Designing a minibinder against a DUF4351 domain

A leucine near the end of a target helix is the landmark of this site, a hydrophobic side chain with aspartates close by. The target is a DUF4351 domain-containing protein from Pseudomonadota, and the sequence shown may be one domain of it.

Target sequence: MCVGDGINLPDEQRGKQAGWQEGLQKGQQQGRQEGEALLLQRLLTRRFGALSADCVARIRTASSGQLEQWSDRVLDARTLAEVFEQA

Starting binder, 82 residues: MDEEERRRAAERAELFAMFAILKRIIDRFYRRRGDDDARRLRERADALADSFLRNIERIDPRGYPEYRAAIEDILLRVLDLA

Predicted structure:
Amino acid sequence: MCVGDGINLPDEQRGKQAGWQEGLQKGQQQGRQEGEALLLQRLLTRRFGALSADCVARIRTASSGQLEQWSDRVLDARTLAEVFEQA
Amino acid sequence: MDEEERRRAAERAELFAMFAILKRIIDRFYRRRGDDDARRLRERADALADSFLRNIERIDPRGYPEYRAAIEDILLRVLDLA
Repeated sequence: MCVGDGINLPDEQRGKQAGWQEGLQKGQQQGRQEGEALLLQRLLTRRFGALSADCVARIRTASSGQLEQWSDRVLDARTLAEVFEQA
Repeated sequence: MDEEERRRAAERAELFAMFAILKRIIDRFYRRRGDDDARRLRERADALADSFLRNIERIDPRGYPEYRAAIEDILLRVLDLA
């Protein structure tokens, strides 16, 4: 049975770049999260007024997935709580 | 060491993320409204993103606040119209 063809991707090249690419990817993901959090904080502040320290901390520590989910709700939410709760 | 290079890389990553959020919101707004206002704002967002991507290597970090302000302006207009 031919079982190896799908795993003959360019494996031989991955070892040369793995450490550097991992460090670059991690820095880019941290920058991504920081940018998403900053923008969401700005939008919520402009729409709903000053945010509590707890709210800011929640935004600043959320994952990118959570930030994107909350950002998807900014258009429809009528209150700050609806952004976080899907009301 | 290249402290400035790291700072520029972080600022670029932040702008990429802000453009990604802009795209998510503007595409949702366009799908909701589908009118000329929504279309024009989407075209502004796309043109701004294209400008950033074409000039990413050349953009002086002192210009990043202007991109950020433009993203915010588009999104504030979307929120006002939504």

The binder meets the target's helices with its own first and third helices. Each candidate is made from the incumbent, the best design so far, and compared with it. Nothing here is measured: the structures are computed, and each effect on binding is a prediction from the modelled interface.

1. What happens when binder Arg24 goes to His? The arginine, in the first helix, lies against target Glu68 and forms a salt bridge with Asp72. Result: the candidate ranks far worse. Histidine only grazes those residues, although binder Phe16 gains contact with target Gly23. Shorter and mostly uncharged, histidine probably cannot serve this acidic patch.

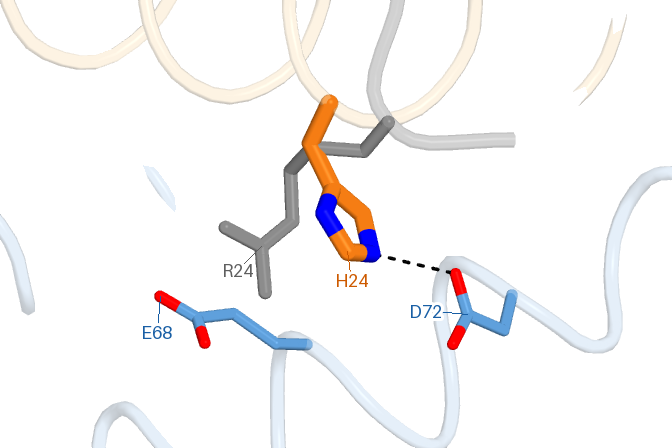
Binder Arg24 to His beside target Glu68 and Asp72, with the old side chain gray, the new one orange and target residues blue. In every panel, a dashed line is a polar contact in that particular model; only those that persist from model to model count as bonds in the text.

2. How does binder Glu72 to Asp fare? This third-helix glutamate rests against target Arg42. Result: the mutation is predicted to be deleterious. Aspartate forms a salt bridge with Arg42, but the pose shifts. Accommodating the shorter acid may cost more than the charge pair returns.

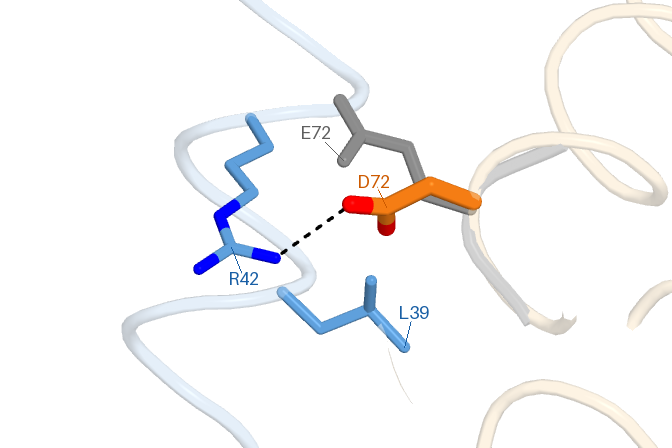
Binder Glu72 to Asp near target Leu39 and Arg42.

3. What does binder Arg32 to His do? The arginine, late in the first helix, makes a salt bridge with target Asp76. Result: it ranks worse. Histidine holds no lasting contact with the target, presumably lacking the reach and charge to pair with the aspartate.

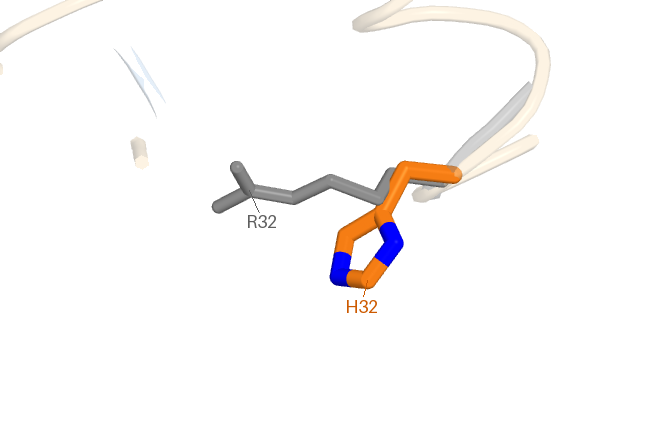
Close-up of binder Arg32 to His.

4. What follows from binder Ala13 to Leu? The first-helix alanine sits against target Gly31. Result: the incumbent stays, as the candidate ranks worse. Leucine touches target Gln28, Gln30 and Gly31, the pose moves, and binder Phe16 meets target Leu24. Glycine lets a neighbouring helix come very close, so extra bulk may push the binder out of place.

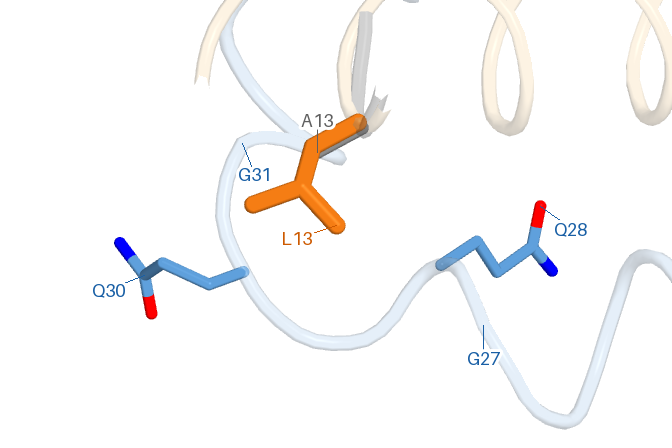
Binder Ala13 to Leu with target Gly27, Gln28, Gln30 and Gly31.

5. How do binder Ala17 to Leu, Arg24 to Met, Arg32 to Gln and Leu79 to Ile fare together? Ala17 contacts target Arg32 and Gly35, the binder arginines pair with target Asp72 and Asp76, and Leu79, in the third helix, touches target Arg47. Result: the set is predicted to be strongly deleterious. No reliable binding arrangement emerges. Removing the positive charges is a plausible cause, but individual effects cannot be separated.

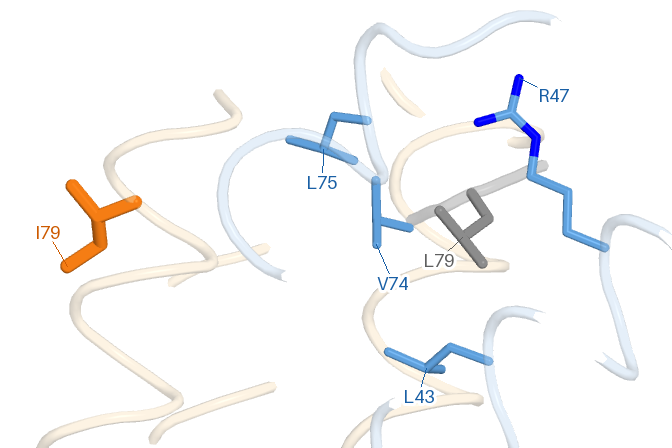
Binder Leu79 to Ile among target Leu43, Arg47, Val74 and Leu75.

6. What about binder Ala13 to Asp, Glu14 to Met, Ile21 to Ala and Ile25 to Tyr, all in the first helix? Ala13 touches target Gly31, while Glu14 lies on Gly35 near the like-charged Glu34. Ile21 nestles among target Glu36, Leu39, Glu68 and Ser71, and Ile25 meets Leu75. Result: this combination ranks much worse. In a shifted pose, Asp13 touches target Gln30, Met14 touches Glu34, and Ala21 merely brushes Leu39. Tyr25 contacts target Leu43 and Val74 and hydrogen-bonds to Ser71. Binder Arg24 trades target Glu68 and Asp72 for Glu36, coming close to the target's positive Arg32. Hollowing out the centre while adding bulk beside it may unseat the helix.

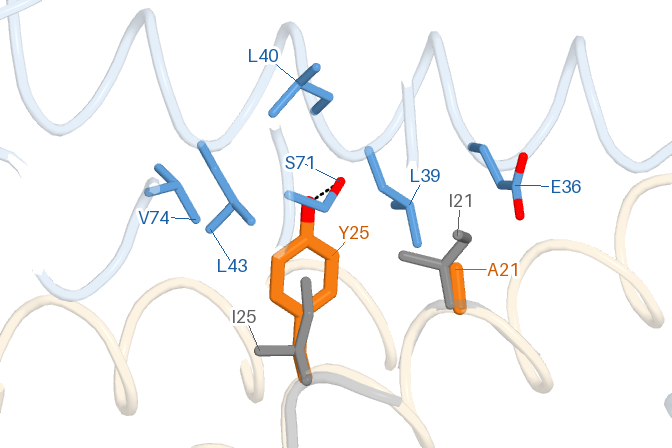
Binder Ile25 to Tyr and Ile21 to Ala with target Glu36, Leu39, Leu43, Ser71 and Val74.

7. What happens with binder Glu72 to Ser? The glutamate leans on target Arg42. Result: the candidate ranks better and becomes the incumbent. Serine hydrogen-bonds to Arg42, while binder Arg24 loses its packing against target Glu68. Given the aspartate outcome, a small neutral partner seems to suit this spot better than either acid.

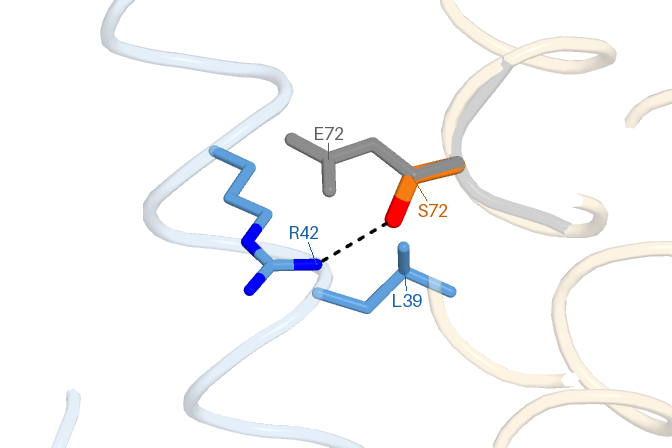
Binder Glu72 to Ser near target Leu39 and Arg42.

8. What comes of binder Leu22 to Glu, Phe29 to Tyr, Arg32 to His and Leu79 to Lys? In the first helix, Leu22 has no steady target partner, Phe29 grazes target Leu75, and Arg32 pairs with Asp76. Binder Leu79 now sits among target Leu43, Arg46, Arg47 and Val74. Result: a large deleterious effect is predicted, and the binder's placement is uncertain. His32 was already unfavourable alone, and lysine may add to the cost by putting positive charge near the target's arginines.

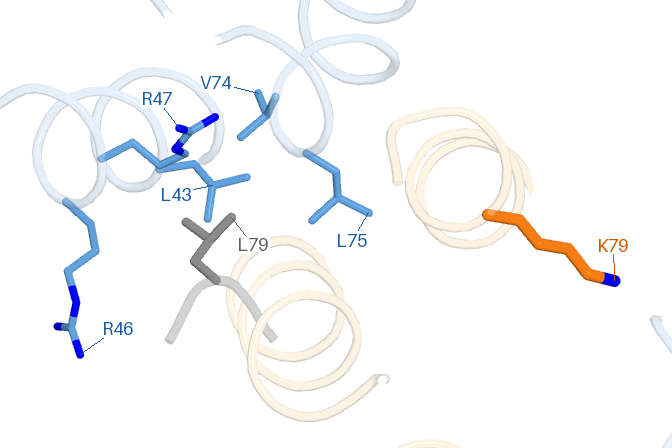
Binder Leu79 to Lys among target Leu43, Arg46, Arg47 and Val74.

9. How do binder Lys23 to Trp, Glu57 to Ile, Leu79 to Gln and Asp80 to Gln perform? Lys23, in the first helix, and Glu57, in a loop, make no consistent target contact. Leu79 fills its niche by target Leu43 and Val74, and Asp80 forms a salt bridge with Arg46. Result: they rank far worse, without a dependable pose. Losing hydrophobic packing and a charge pair together could loosen the third helix, though the other mutations may contribute.

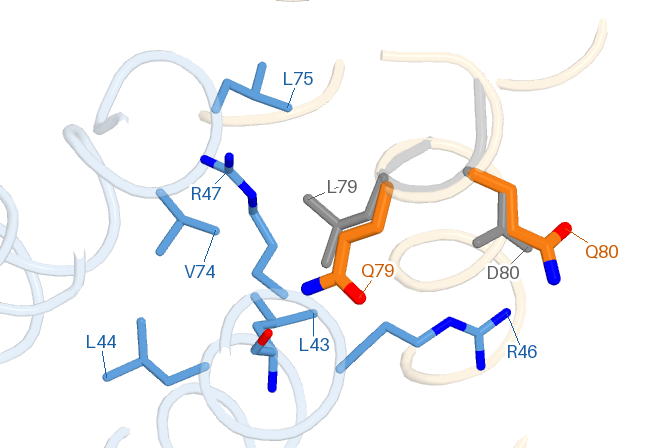
Binder Leu79 to Gln and Asp80 to Gln near target Leu43, Arg46, Arg47 and Val74.

10. What is the effect of binder Glu14 to Leu, Met18 to Glu, Arg32 to Ile and Glu57 to Asp? Glu14 covers target Gly31 and Gly35, Met18 covers Gly35 and Leu39, Arg32 pairs with Asp76, and Glu57 has no stable contact. Result: the candidate ranks much worse. The pose changes, with Leu14 against target Glu34 and Gly35, Glu18 against Leu39, and Ile32 against Leu75. Asp57 still has no partner, and binder Leu79 leaves target Leu43. A charge on a hydrophobic surface and the missing salt bridge are both plausible costs.

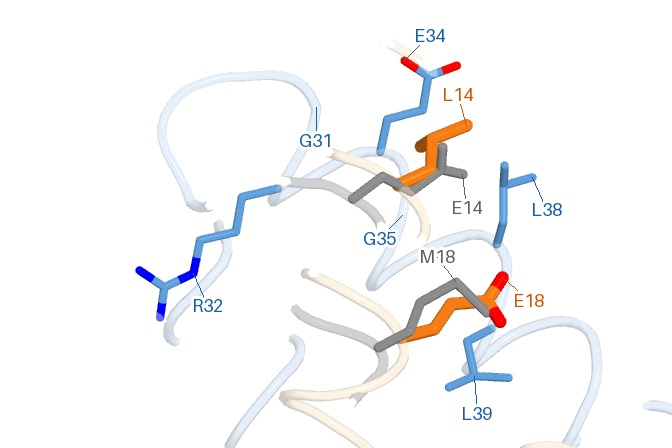
Binder Glu14 to Leu and Met18 to Glu with target Gly31, Glu34, Gly35 and Leu39.

11. How does binder Ala9 to Leu turn out? This alanine, early in the first helix, just brushes target Gln28. Result: the mutation is predicted to be strongly deleterious. Leucine finds no steady target partner, and the contacts do not explain so large an effect.

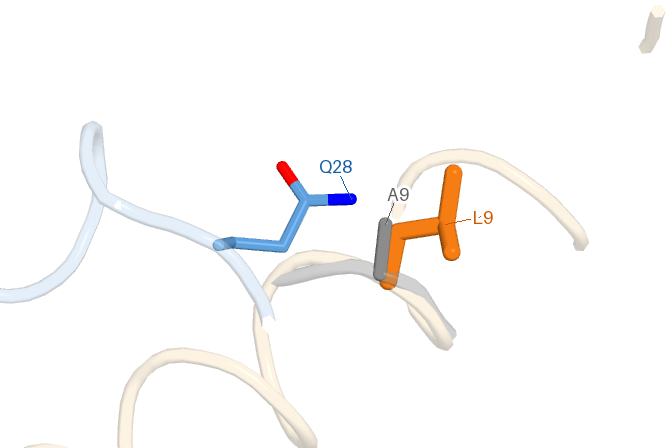
Binder Ala9 to Leu near target Gln28.

12. What does binder Arg32 to Lys do? The arginine is paired with target Asp76. Result: lysine ranks worse, even though it keeps the salt bridge. Charge alone appears insufficient; arginine's longer reach and broad, flat hydrogen-bonding tip may fit better.

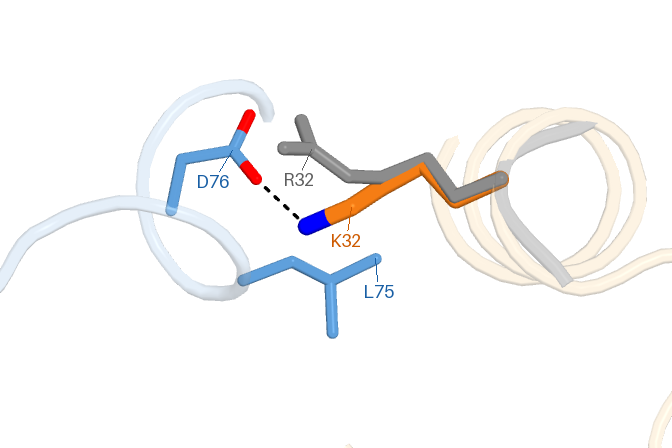
Binder Arg32 to Lys beside target Leu75 and Asp76.

13. What follows from binder Lys23 to Ser, Ser72 to Asp, Leu79 to Gln and Asp80 to Tyr? Lys23 lacks a regular partner, Ser72 hydrogen-bonds to target Arg42, Leu79 lies by Leu43 and Val74, and Asp80 pairs with Arg46. Result: the group ranks far below the incumbent. No trustworthy pose is found. Disturbing the third helix along its contact face may be responsible, but no single mutation can be blamed.

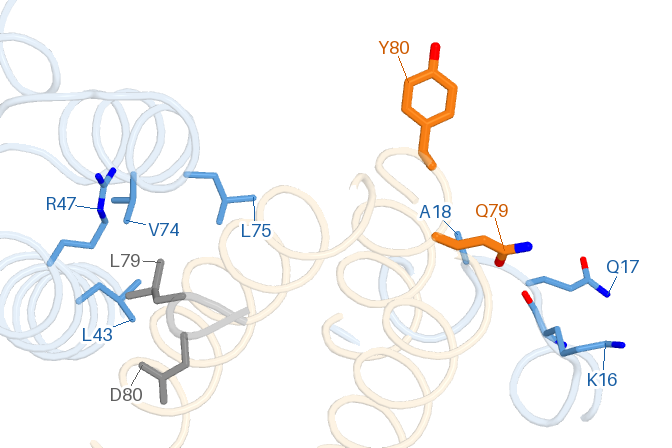
Binder Leu79 to Gln and Asp80 to Tyr with target Leu43, Arg47, Val74 and Leu75.

14. What about binder Arg68 to Tyr? This third-helix arginine makes only glancing contact with target Arg42. Result: the prediction is deleterious. Tyrosine lies against target Leu38 and Arg42 and hydrogen-bonds to the latter. These added contacts look helpful and leave the outcome unexplained.

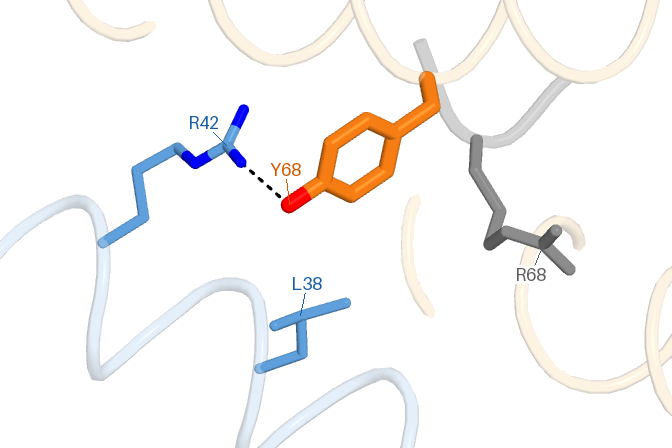
Binder Arg68 to Tyr beside target Leu38 and Arg42.

15. What happens with binder Glu14 to Gln? The glutamate lies over target Gly31 and Gly35. Result: the mutation is predicted to be beneficial, and the candidate takes over as incumbent. Glutamine keeps the same contacts. It probably helps by preserving the shape while removing a negative charge near target Glu34.

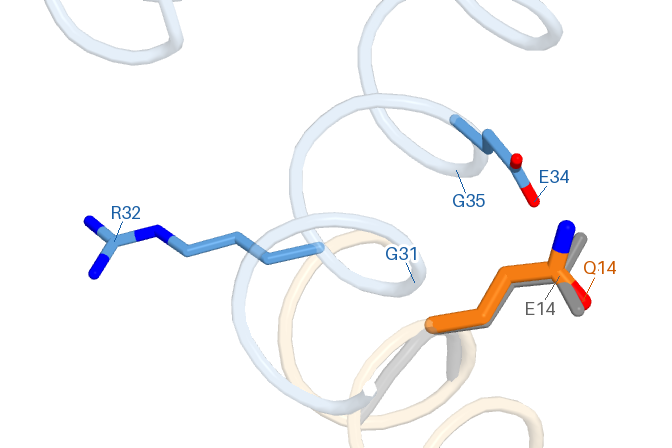
Binder Glu14 to Gln with target Gly31, Glu34 and Gly35.

16. How do binder Asp2 to Ser, Ala10 to Arg, Ala17 to Gly and Leu76 to Asp fare? Asp2, in the opening loop, grazes target Trp20. Ala10 touches target Gly27, Ala17 meets Arg32 and Glu36, and third-helix Leu76 rests on Arg46. Result: the candidate ranks better, and all four mutations carry forward. Binder Arg10 forms a salt bridge with target Glu34, and binder Asp76 bridges to Arg42 and Arg46. Ser2 has no steady contact and Gly17 only light ones. Binder Gln14 gains a hydrogen bond to target Glu34, while Leu79 loses Arg47 and Val74. Better charge matching is the likely reason, though no mutation is tested alone.

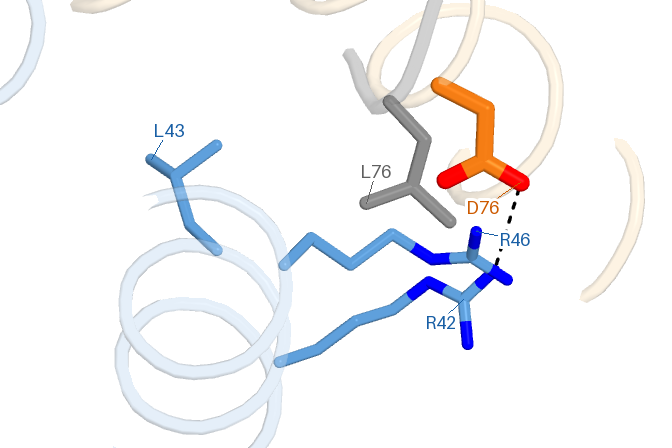
Binder Leu76 to Asp with target Arg42, Leu43 and Arg46.

17. What comes of binder Leu22 to Ile, Arg28 to Leu, Arg32 to Glu and Leu75 to Met? Leu22 skims target Leu39, and the binder's third-helix Leu75 presses against it. Both arginines lie on target Leu75 and pair with Asp76, with Arg32 also hydrogen-bonding to that leucine's backbone. Result: the set is predicted to be strongly deleterious, with no settled pose. Replacing the arginines, one with an acid, likely turns attraction to target Asp76 into repulsion.

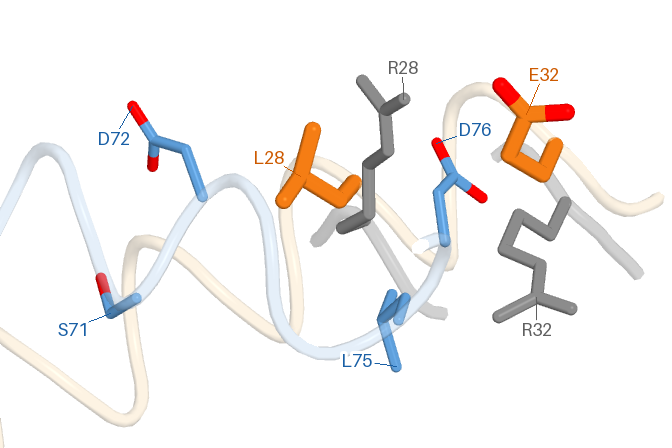
Binder Arg28 to Leu and Arg32 to Glu near target Asp72, Leu75 and Asp76.

The best design overall is candidate 16, which ranks far better than the start and has a confidently predicted interface. It carries Asp2 to Ser, Ala10 to Arg, Glu14 to Gln, Ala17 to Gly, Glu72 to Ser and Leu76 to Asp.

Final binder: MSEEERRRARERAQLFGMFAILKRIIDRFYRRRGDDDARRLRERADALADSFLRNIERIDPRGYPEYRAAISDILDRVLDLA

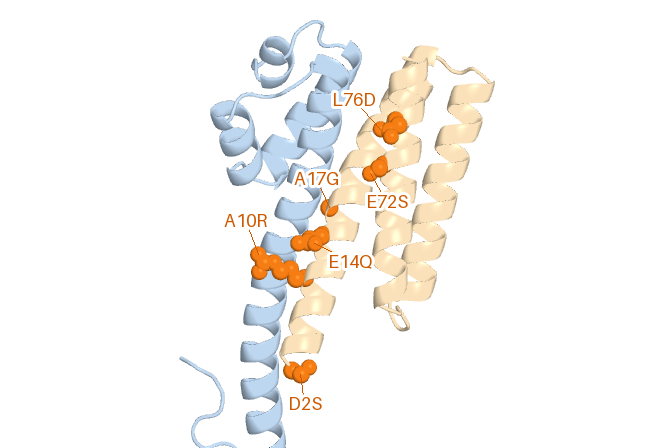
The final complex, with the target pale blue, the binder pale orange and side chains that differ from the start as orange spheres.

The predictions favor a hydrophobic centre with matched charges around it. Binder Met18, Ile21, Ile25, Phe29, Ile71, Leu75, Val78 and Leu79 cover target Leu39, Leu43 and Leu75, although none is tested by a single mutation. The acidic edge formed by target Glu68, Asp72 and Asp76 is best met by arginines at binder positions 24, 28 and 32, with the clearest evidence at 24 and 32.

Facing target Arg42 and Arg46, the favored residues are a small neutral serine at binder position 72 and, as part of a combined change, aspartate at 76. Near target Glu34, they are neutral glutamine at 14 and, with the same caveat, arginine at 10. The predictions argue against bulk at binder positions 9 and 13, tyrosine at 68, acids at 14 and 72, and shorter substitutes for Arg24 or Arg32, even where the replacement adds contacts or keeps a salt bridge.